Nanobody variants against a UPF0102 protein

The target was UPF0102 protein SAMN06297280_0147 from Gammaproteobacteria.

Target sequence: MNSKGEYYEQLALDYLQQQGLSLVCRNFQCKAGEIDLIMRQGQQLVFIEVKYRASAAFGGALAAVTAAKQQKLLRAVRWYLQQHGGQSQPCRIDVLAIEGREPFHYNWLQNAFS

Starting nanobody, numbered sequentially along the chain: EVQLVESGGGVVQPGGSLRLSCAASGFTSDLYPEAWYRQAAGIERELIASIILGVIPNYVDSVKGRFTISRDNSENTMYLQMNSLRAEDTGLYYCARKPLVGNGKLYWGQGTLVTVSS

Folding the sequences together gives this model.
């Protein structure tokens, strides 16, 4: 059961692990939405939206996330935090865009909603 | 009609503390990112702290470790706890609700004045 989405998600996971993040959960789903990757960097929980773009000709990752997708992601993150502690823990939300073809360019926007 | 109302500003000595409040009303969604900006005389407003979902804070370097942003969801109120205040913290403090990407409209309060002087 390998979709193109699973392929790019695996590329994102491999890249982020090379950057020192460790996996907590992938493909988290709830009634409010879904989160592609949940990882940890030190003490900080990192929620990651993974996007693939065949071409970076239009400025890369900036156009990757619509307002509607942002709302669904934010609702899913809120749901996750409510279920897994509800406590103030350090966390952030990132977007990782994978662009082009081999060798891929990784455009990692940290704190995408700050 | 949406409204943001700041309170808690005042005069304080260097090293002192203040807690600012931002009461929100009339908003139909609680997903909007919320923020504090400040404006010193002759300077444009600058973002100093933000909070997403009431639990994900971010700070600029000049206030990190001294200021704490928080939110009380039951009262629809955002706070800024300011400790170890310095003269350069003097200015008008505004709360804002930032639009999601593609929304375009930023909502502002009226501001509350913070003066740090001996």
């Amino acid at each position: 059961m390998n979709s193109k989405g699973e392929y790019y998600e695996q590329l994102a996971l491999d890249y982020l692990q090379q950057q020192g993040l460790s996996l907590v959960c992938r493909n988290f789903q709830c009634k409010a939405g879904e989160i592609d990757l949940i990882m940890r960097q030190g003490q900080q929980l990192v929620f990651i939206e993974v996007k693939y773009r065949a071409s970076a000709a239009f400025g890369g990752a900036l156009a990757a996330v619509t307002a509607a997708k942002q709302q669904k992601l934010l609702r899913a993150v809120r749901w996750y935090l409510q279920q897994h502690g509800g406590q103030s823990q350090p966390c952030r939300i990132d977007v990782l865009a994978i662009e082009g073809r081999e060798p891929f360019h990784y455009n990692w926007l940290q704190n995408a909603f700050s | 009609e949406v409204q943001l109302v700041e309170s808690g500003g005042g005069v304080v000595q260097p090293g002192g503390s203040l807690r600012l409040s931002c009461a929100a009303s009339g908003f139909t969604s609680d997903l909007y990112p919320e923020a504090w900006y400040r404006q010193a005389a002759g300077i444009e407003r600058e973002l100093i702290a933000s909070i997403i979902l009431g639990v994900i804070p971010n700070y600029v370097d000049s206030v990190k470790g001294r200021f704490t942003i928080s939110r009380d969801n039951s009262e629809n109120t955002m706070y800024l706890q300011m400790n170890s205040l310095r003269a350069e913290d003097t200015g008008l403090y505004y709360c804002a609700r930032k639009p999601l990407v593609g929304n375009g409209k930023l909502y502002w309060g009226q501001g509350t004045l913070v003066t740090v002087s001996s």

All structures and changes in binding described here were computational predictions, and none was checked by experiment.

The first mutant, p.Leu31Thr with p.Ile56Ser, was predicted to diminish binding greatly relative to its parent, the starting nanobody. In the parent, Leu31 in the CDR1 loop rested against the target's helical Gln71 and Arg75, while Ile56 in CDR2 lay on the target's strand residues Cys91 and Ile93. The mutant could not be placed reliably, perhaps because smaller, polar side chains covered these surfaces poorly.

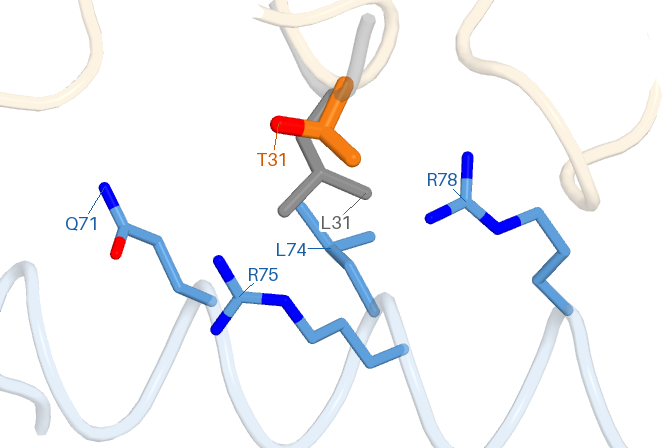
The p.Leu31Thr replacement is overlaid on the parent's pose, with the old side chain gray, the new one orange, and target Gln71, Leu74, Arg75 and Arg78 blue. Throughout, dashed lines are the polar contacts of just the one model drawn; the description keeps to bonds found in a majority of the models.

Pairing p.Leu31Val with p.Leu53Glu was predicted to diminish binding sharply. Leu53 in CDR2 had nestled against target Leu74, Val77 and Arg78. No dependable pose emerged, but burying a carboxylate among hydrophobic groups is generally costly, even near an arginine, and the shorter valine may have loosened CDR1.

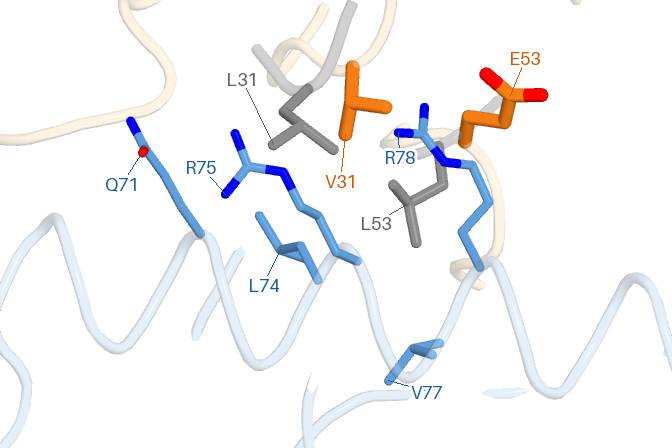
Replacements p.Leu53Glu and p.Leu31Val are overlaid on the parent's pose beside target Gln71, Leu74, Arg75, Val77 and Arg78.

With p.Asp30Trp and p.Ile56Tyr, predicted binding diminished greatly. The parent's Asp30, in CDR1, formed a salt bridge with target Arg78, which tryptophan could not reproduce. Tyrosine may also have been too bulky beside the target's strand, although the mutant's placement was too uncertain to show this.

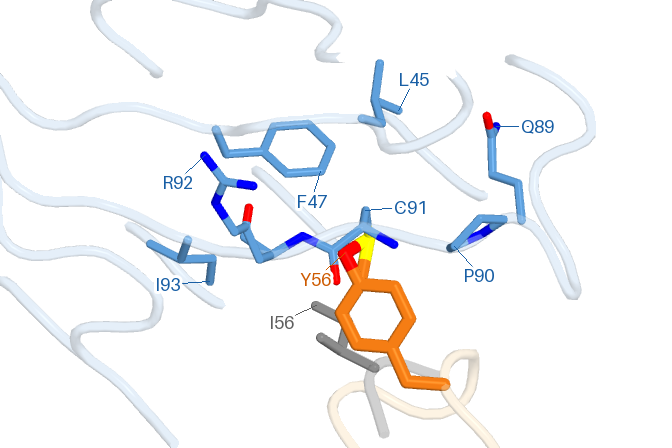
The p.Ile56Tyr replacement is shown with target Leu45, Phe47 and Gln89 through Ile93.

The combination of p.Leu53Tyr and p.Ile56Thr was predicted to diminish binding severely. Both replacements put hydroxyl groups where aliphatic CDR2 side chains had met the target's helix and strand. Either polarity or altered shape could have been responsible, and there was no trustworthy pose to distinguish them.

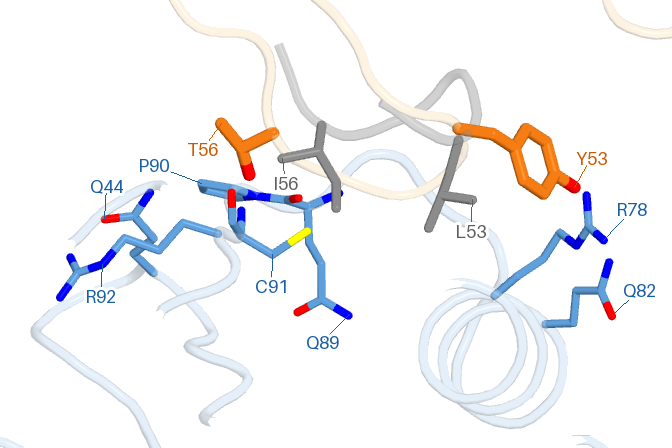
Replacements p.Leu53Tyr and p.Ile56Thr are overlaid on the parent's pose, with target residues including Arg78, Gln82 and Cys91.

A mutant carrying p.Asp30Glu and p.Ile52Phe was predicted to diminish binding greatly. Glutamate kept the charge that had paired with target Arg78 but extended its reach, while phenylalanine enlarged a CDR2 residue already touching target Phe113. The complex was not modelled with confidence, so crowding remained only a possible explanation.

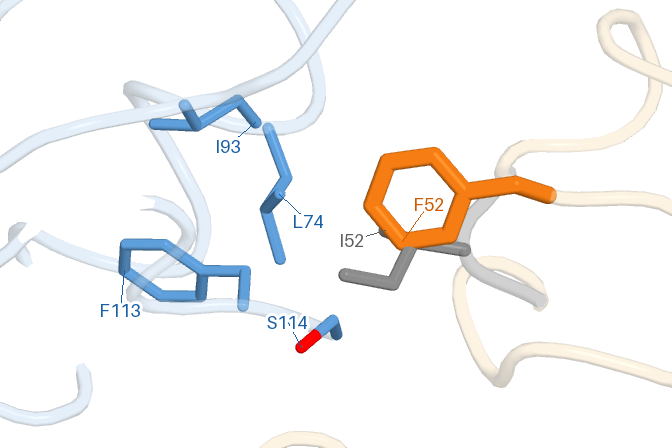
The p.Ile52Phe replacement appears with target Leu74, Ile93, Phe113 and Ser114.

Together, p.Leu31Ile and p.Asn58Ser were predicted to diminish binding. Isoleucine preserved leucine's contacts with target Gln71 and Arg75. In CDR2, Asn58 had rested on target Ser114, whereas the shorter serine only grazed target Asn111 and Ser114. That looser fit may have mattered, though the changed branching at binder position 31 could also have contributed.

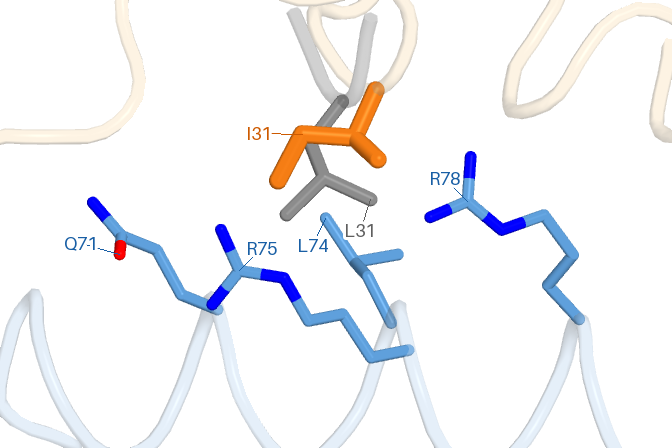
The p.Leu31Ile replacement is shown beside target Gln71, Leu74, Arg75 and Arg78.

Next, p.Leu31Ser with p.Val101Ile was predicted to diminish binding steeply. Serine removed most of the hydrocarbon that had met target Gln71 and Arg75, and isoleucine enlarged a CDR3 residue that had only brushed target Ala67 and Gln70. Lost CDR1 packing was a plausible cause, but no reliable pose supported a firmer reading.

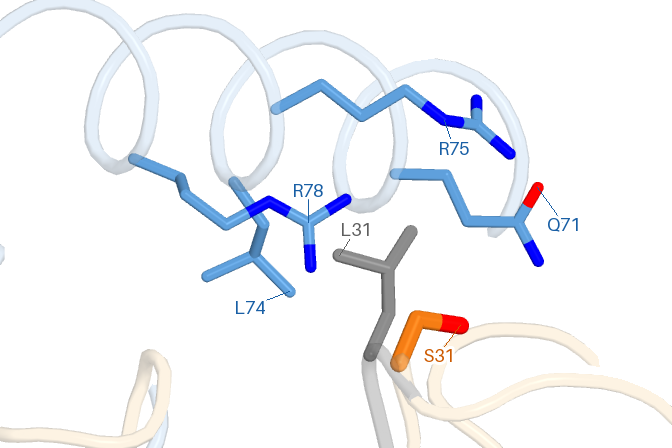
The p.Leu31Ser replacement is overlaid on the parent's pose near target Gln71, Leu74, Arg75 and Arg78.

Predicted binding diminished greatly with p.Asp30Glu and p.Ile56Pro, and the mutant's position on the target was uncertain. Proline restricts the backbone and might have distorted CDR2 where isoleucine had met target Cys91 and Ile93. The accompanying change to the acid facing target Arg78 could not be assessed separately.

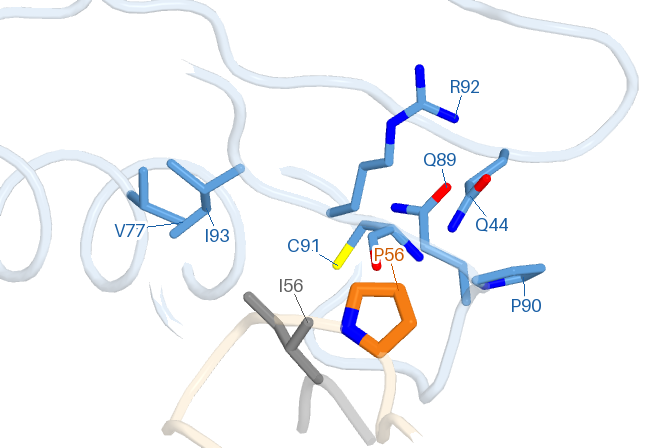
The p.Ile56Pro replacement is overlaid on the parent's pose with target Gln44, Val77 and Gln89 through Ile93.

Introducing p.Asn58Glu and p.Lys98Pro was predicted to diminish binding severely. Both original residues engaged the target's terminal Ser114, Asn58 through packing and CDR3's Lys98 through a hydrogen bond to its backbone. No convincing pose was obtained. Proline could not donate that bond, and glutamate may have been unwelcome near the chain's terminal carboxylate.

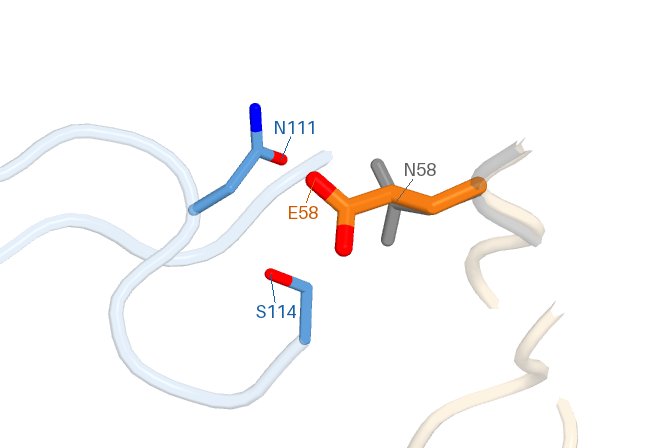
The p.Asn58Glu replacement is overlaid on the parent's pose beside target Asn111 and Ser114.

The pair p.Asp30Glu and p.Pro57Ile was predicted to boost binding, and this mutant became the parent. Binder Glu30 lay against target Gln71 instead of forming the salt bridge with Arg78. Binder Leu31 traded packing against target Gln71 for a hydrogen bond to it from its own backbone, and also reached target Arg78. Neither residue at CDR2 position 57 made a persistent contact, so the contacts did not readily explain the gain. Removing proline may have let the loop settle differently.

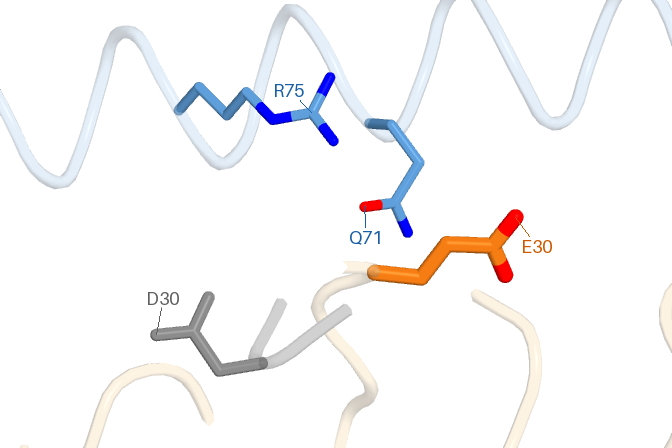
The p.Asp30Glu replacement is shown near target Gln71 and Arg75, with the earlier binder overlaid on the mutant's pose.

On that parent, p.Glu30Asp with p.Pro33Met was predicted to boost binding, and both replacements were carried forward. The restored Asp30 formed salt bridges with target Arg75 and Arg78, plus a backbone hydrogen bond to Arg78. In CDR1, Pro33 had skimmed target Phe113, while methionine had no lasting contact.

The whole pose also moved. Binder Val55 now met target Arg78 and Leu81, binder Leu31 returned to packing against target Gln71 at the expense of its newly acquired contacts, and binder Ile52 eased away from target Phe113. Because the starting nanobody also had Asp30, the net gain over it lay with the two proline replacements, possibly through loop shape.

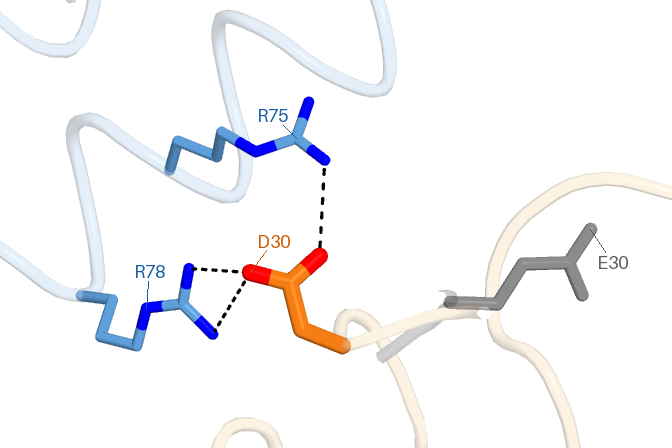
The p.Glu30Asp replacement is shown near target Arg75 and Arg78, with the earlier binder overlaid on the mutant's pose.

Combining p.Asp30Lys and p.Leu31Phe was predicted to diminish binding greatly. Lysine reversed the charge facing target Arg75 and Arg78, and phenylalanine put a rigid ring where leucine had fitted against target Gln71, Leu74 and Arg75. Repulsion and crowding were both plausible, though the mutant had no well-defined placement.

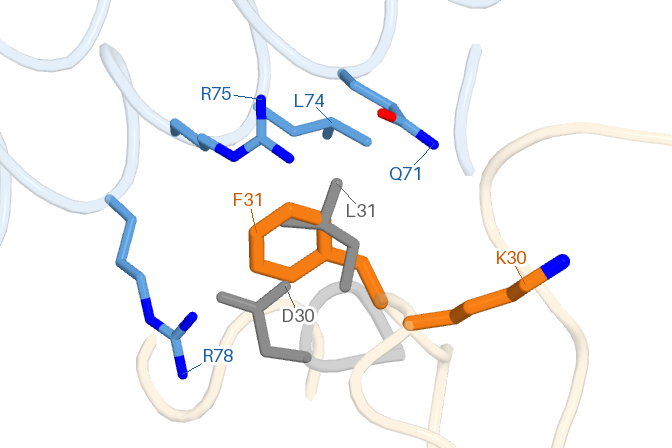
Replacements p.Leu31Phe and p.Asp30Lys appear with target Gln71, Leu74, Arg75 and Arg78.

For p.Leu31His with p.Leu53Ile, predicted binding diminished sharply, again without a dependable pose. Both leucines had lain along the target's helix, with binder Leu53 against target Leu74 and Arg78. Histidine is flatter and more polar than leucine, and isoleucine branches closer to the backbone, so either could have spoiled the fit.

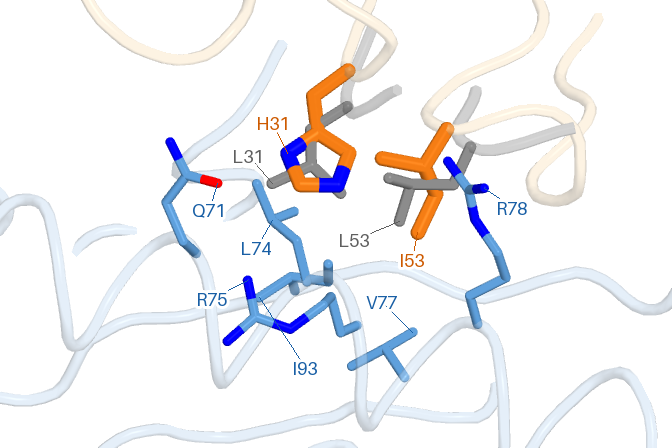
Replacements p.Leu53Ile and p.Leu31His are shown with target Gln71, Leu74, Arg75, Val77, Arg78 and Ile93.

The mutant with p.Asp30Thr and p.Ile56Leu was predicted to diminish binding greatly. Threonine still hydrogen-bonded to target Arg78 but could not form the salt bridges, while leucine kept isoleucine's contacts with target Leu81 and Cys91. Elsewhere, binder Val55 lost target Arg78 and binder Leu100 lost target Phe113. The missing charge seemed the likelier cause, although it was not tested alone.

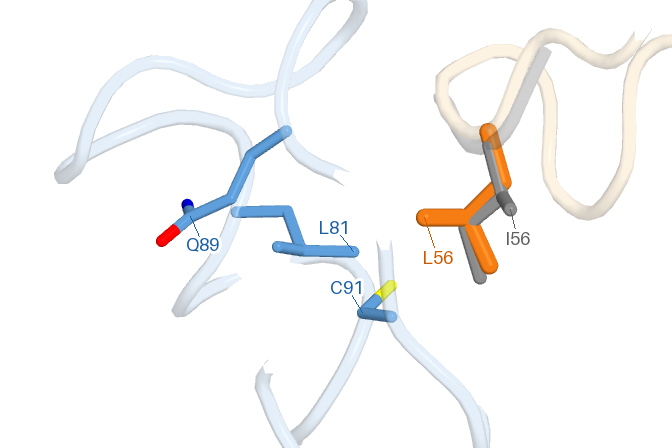
The p.Ile56Leu replacement appears beside target Leu81, Gln89 and Cys91.

Replacements p.Leu53Phe and p.Ile57Pro were predicted to diminish binding. Phenylalanine added target Val77 and Leu81 to leucine's contacts, while proline gave up a faint touch on target Gln87. Binder Ile52 gained target Phe113, and binder Ile56 exchanged target Leu81 for Ile93. However, binder Asp30 lost its salt bridge to target Arg75, and binder Val55 left target Arg78. The ring's broader coverage apparently did not offset these losses or the return of proline.

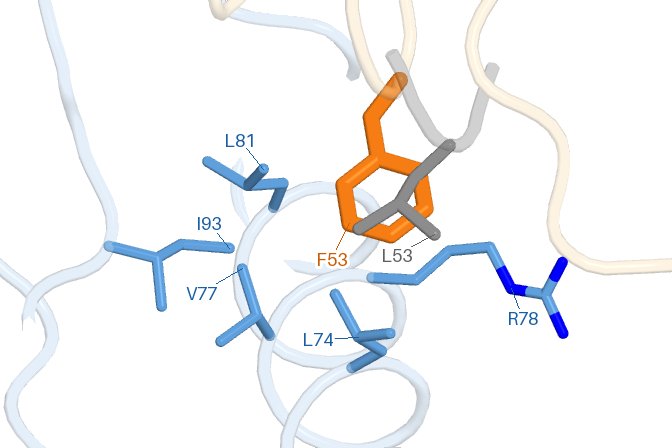
The p.Leu53Phe replacement is shown among target Leu74, Val77, Arg78, Leu81 and Ile93.

Predicted binding diminished severely with p.Leu53Thr and p.Leu100Gly. Threonine kept target Arg78 but lost Leu74, and glycine removed the CDR3 side chain that had covered target Leu74 and Phe113. In the altered pose, binder Ile52 moved onto those two residues and binder Ile56 slid from target Leu81 to Ile93. Binder Lys98 lost its hydrogen bond to target Ser114, and binder Val101 left target Ala67. This rearrangement seemed a poor substitute for the leucines' hydrophobic packing.

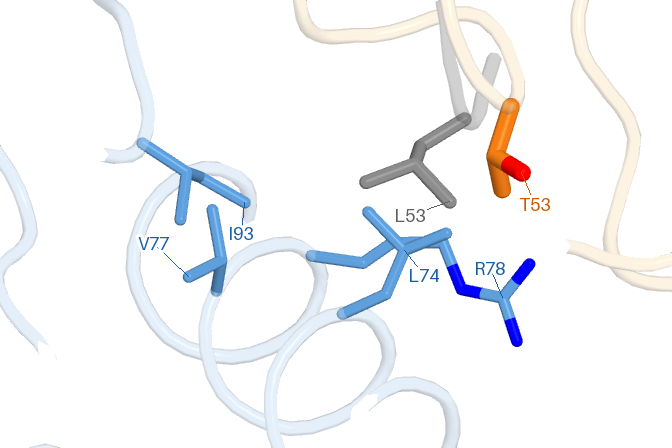
The p.Leu53Thr replacement appears with target Leu74, Val77, Arg78 and Ile93.

Coupling p.Leu53Met with p.Val101Ser was predicted to diminish binding greatly. Methionine retained the contacts with target Leu74 and Arg78, whereas serine lost the hold that the parent's Val101 had on target Ala67, Gln70 and Gln71. This pointed toward lost CDR3 packing, although methionine's flexibility may also have carried a cost.

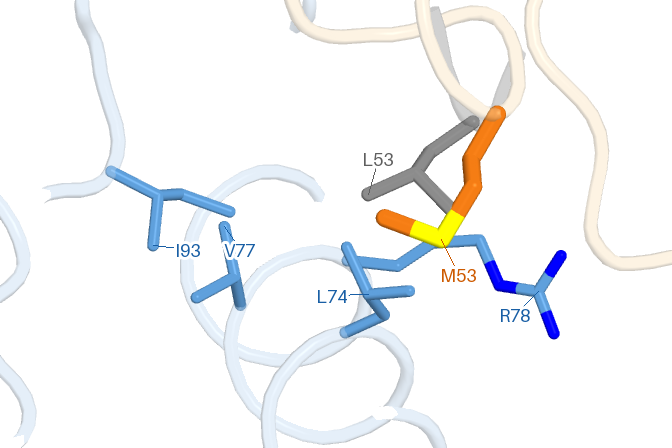
The p.Leu53Met replacement is shown beside target Leu74, Val77, Arg78 and Ile93.

With p.Ile52Thr and p.Ile57Asn, predicted binding diminished sharply. Binder Ile52 had only brushed target Phe113 and Ser114, as binder Ile57 had target Gln87, and neither polar successor kept a stable contact. Such light contacts hardly explained so large a change, and the isoleucines may also have supported the shape of CDR2.

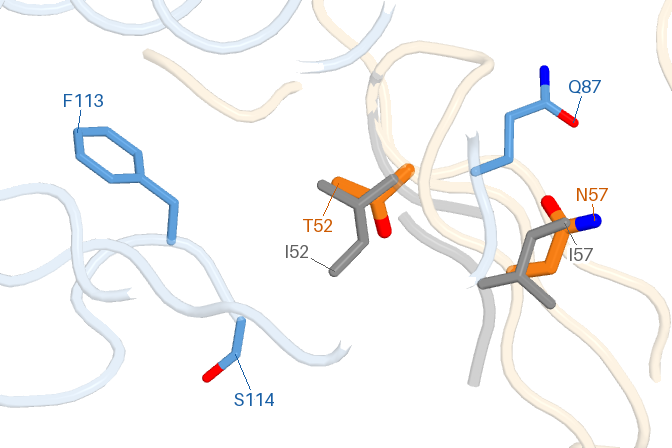
Replacements p.Ile52Thr and p.Ile57Asn appear with target Gln87, Phe113 and Ser114.

The combination of p.Ile52Met and p.Gly104Arg was predicted to boost binding, and both were kept. The longer, flexible methionine settled against target Phe113, which isoleucine had only grazed. In CDR3, Gly104 had made no regular contact, but arginine hydrogen-bonded to the backbone of that same target residue. Either or both could have supplied the gain.

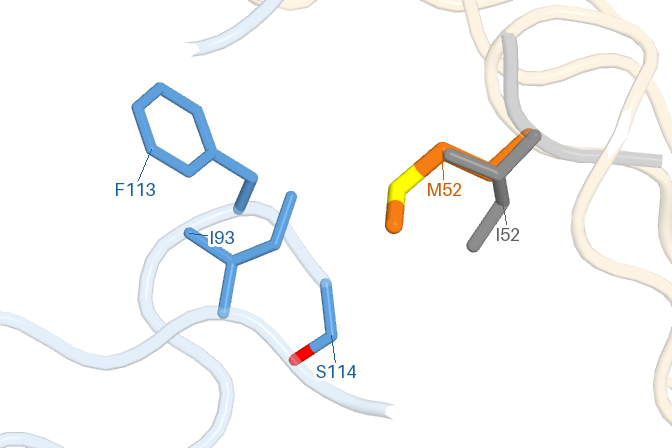
The p.Ile52Met replacement is shown with target Ile93, Phe113 and Ser114.

This mutant was the best overall, and its interface was modelled with confidence. Relative to the starting nanobody it carried p.Pro33Met, p.Ile52Met, p.Pro57Ile and p.Gly104Arg, which together were predicted to boost binding greatly.

Final sequence: EVQLVESGGGVVQPGGSLRLSCAASGFTSDLYMEAWYRQAAGIERELIASIMLGVIINYVDSVKGRFTISRDNSENTMYLQMNSLRAEDTGLYYCARKPLVGNRKLYWGQGTLVTVSS

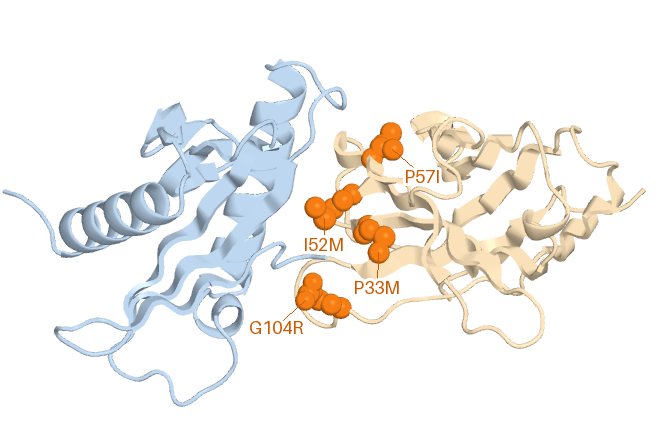
The whole final complex shows the target in pale blue and the binder in pale orange, with side chains that differ from the start as orange spheres.

Taken together, the predictions favored a binder that laid aliphatic side chains along the target's helix and neighboring strand. Binder Leu31, Leu53 and Leu100 converged on target Leu74, binder Val55 and Ile56 covered the stretch across target Arg78, Leu81 and Cys91, and binder Val101 met target Ala67, Gln70 and Gln71. Beside this surface, the best design placed a short acid, Asp30, against target Arg75 and Arg78, although glutamate was tolerated in one setting.

At the target's terminal Phe113 and Ser114, the predictions favored hydrophobic packing from binder Met52 and Leu100, with long donors, binder Lys98 and Arg104, reaching the target's backbone. They also favored methionine and isoleucine over proline at binder positions 33 and 57, probably for indirect reasons.

The predictions argued against small or polar residues at the binder's packing positions, aromatic rings at 31, 52, 53 and 56, a neutral or positive residue at 30, and proline at 56 or 98. Because every mutant carried two replacements, these preferences were inferred from the overall pattern and were not established one position at a time.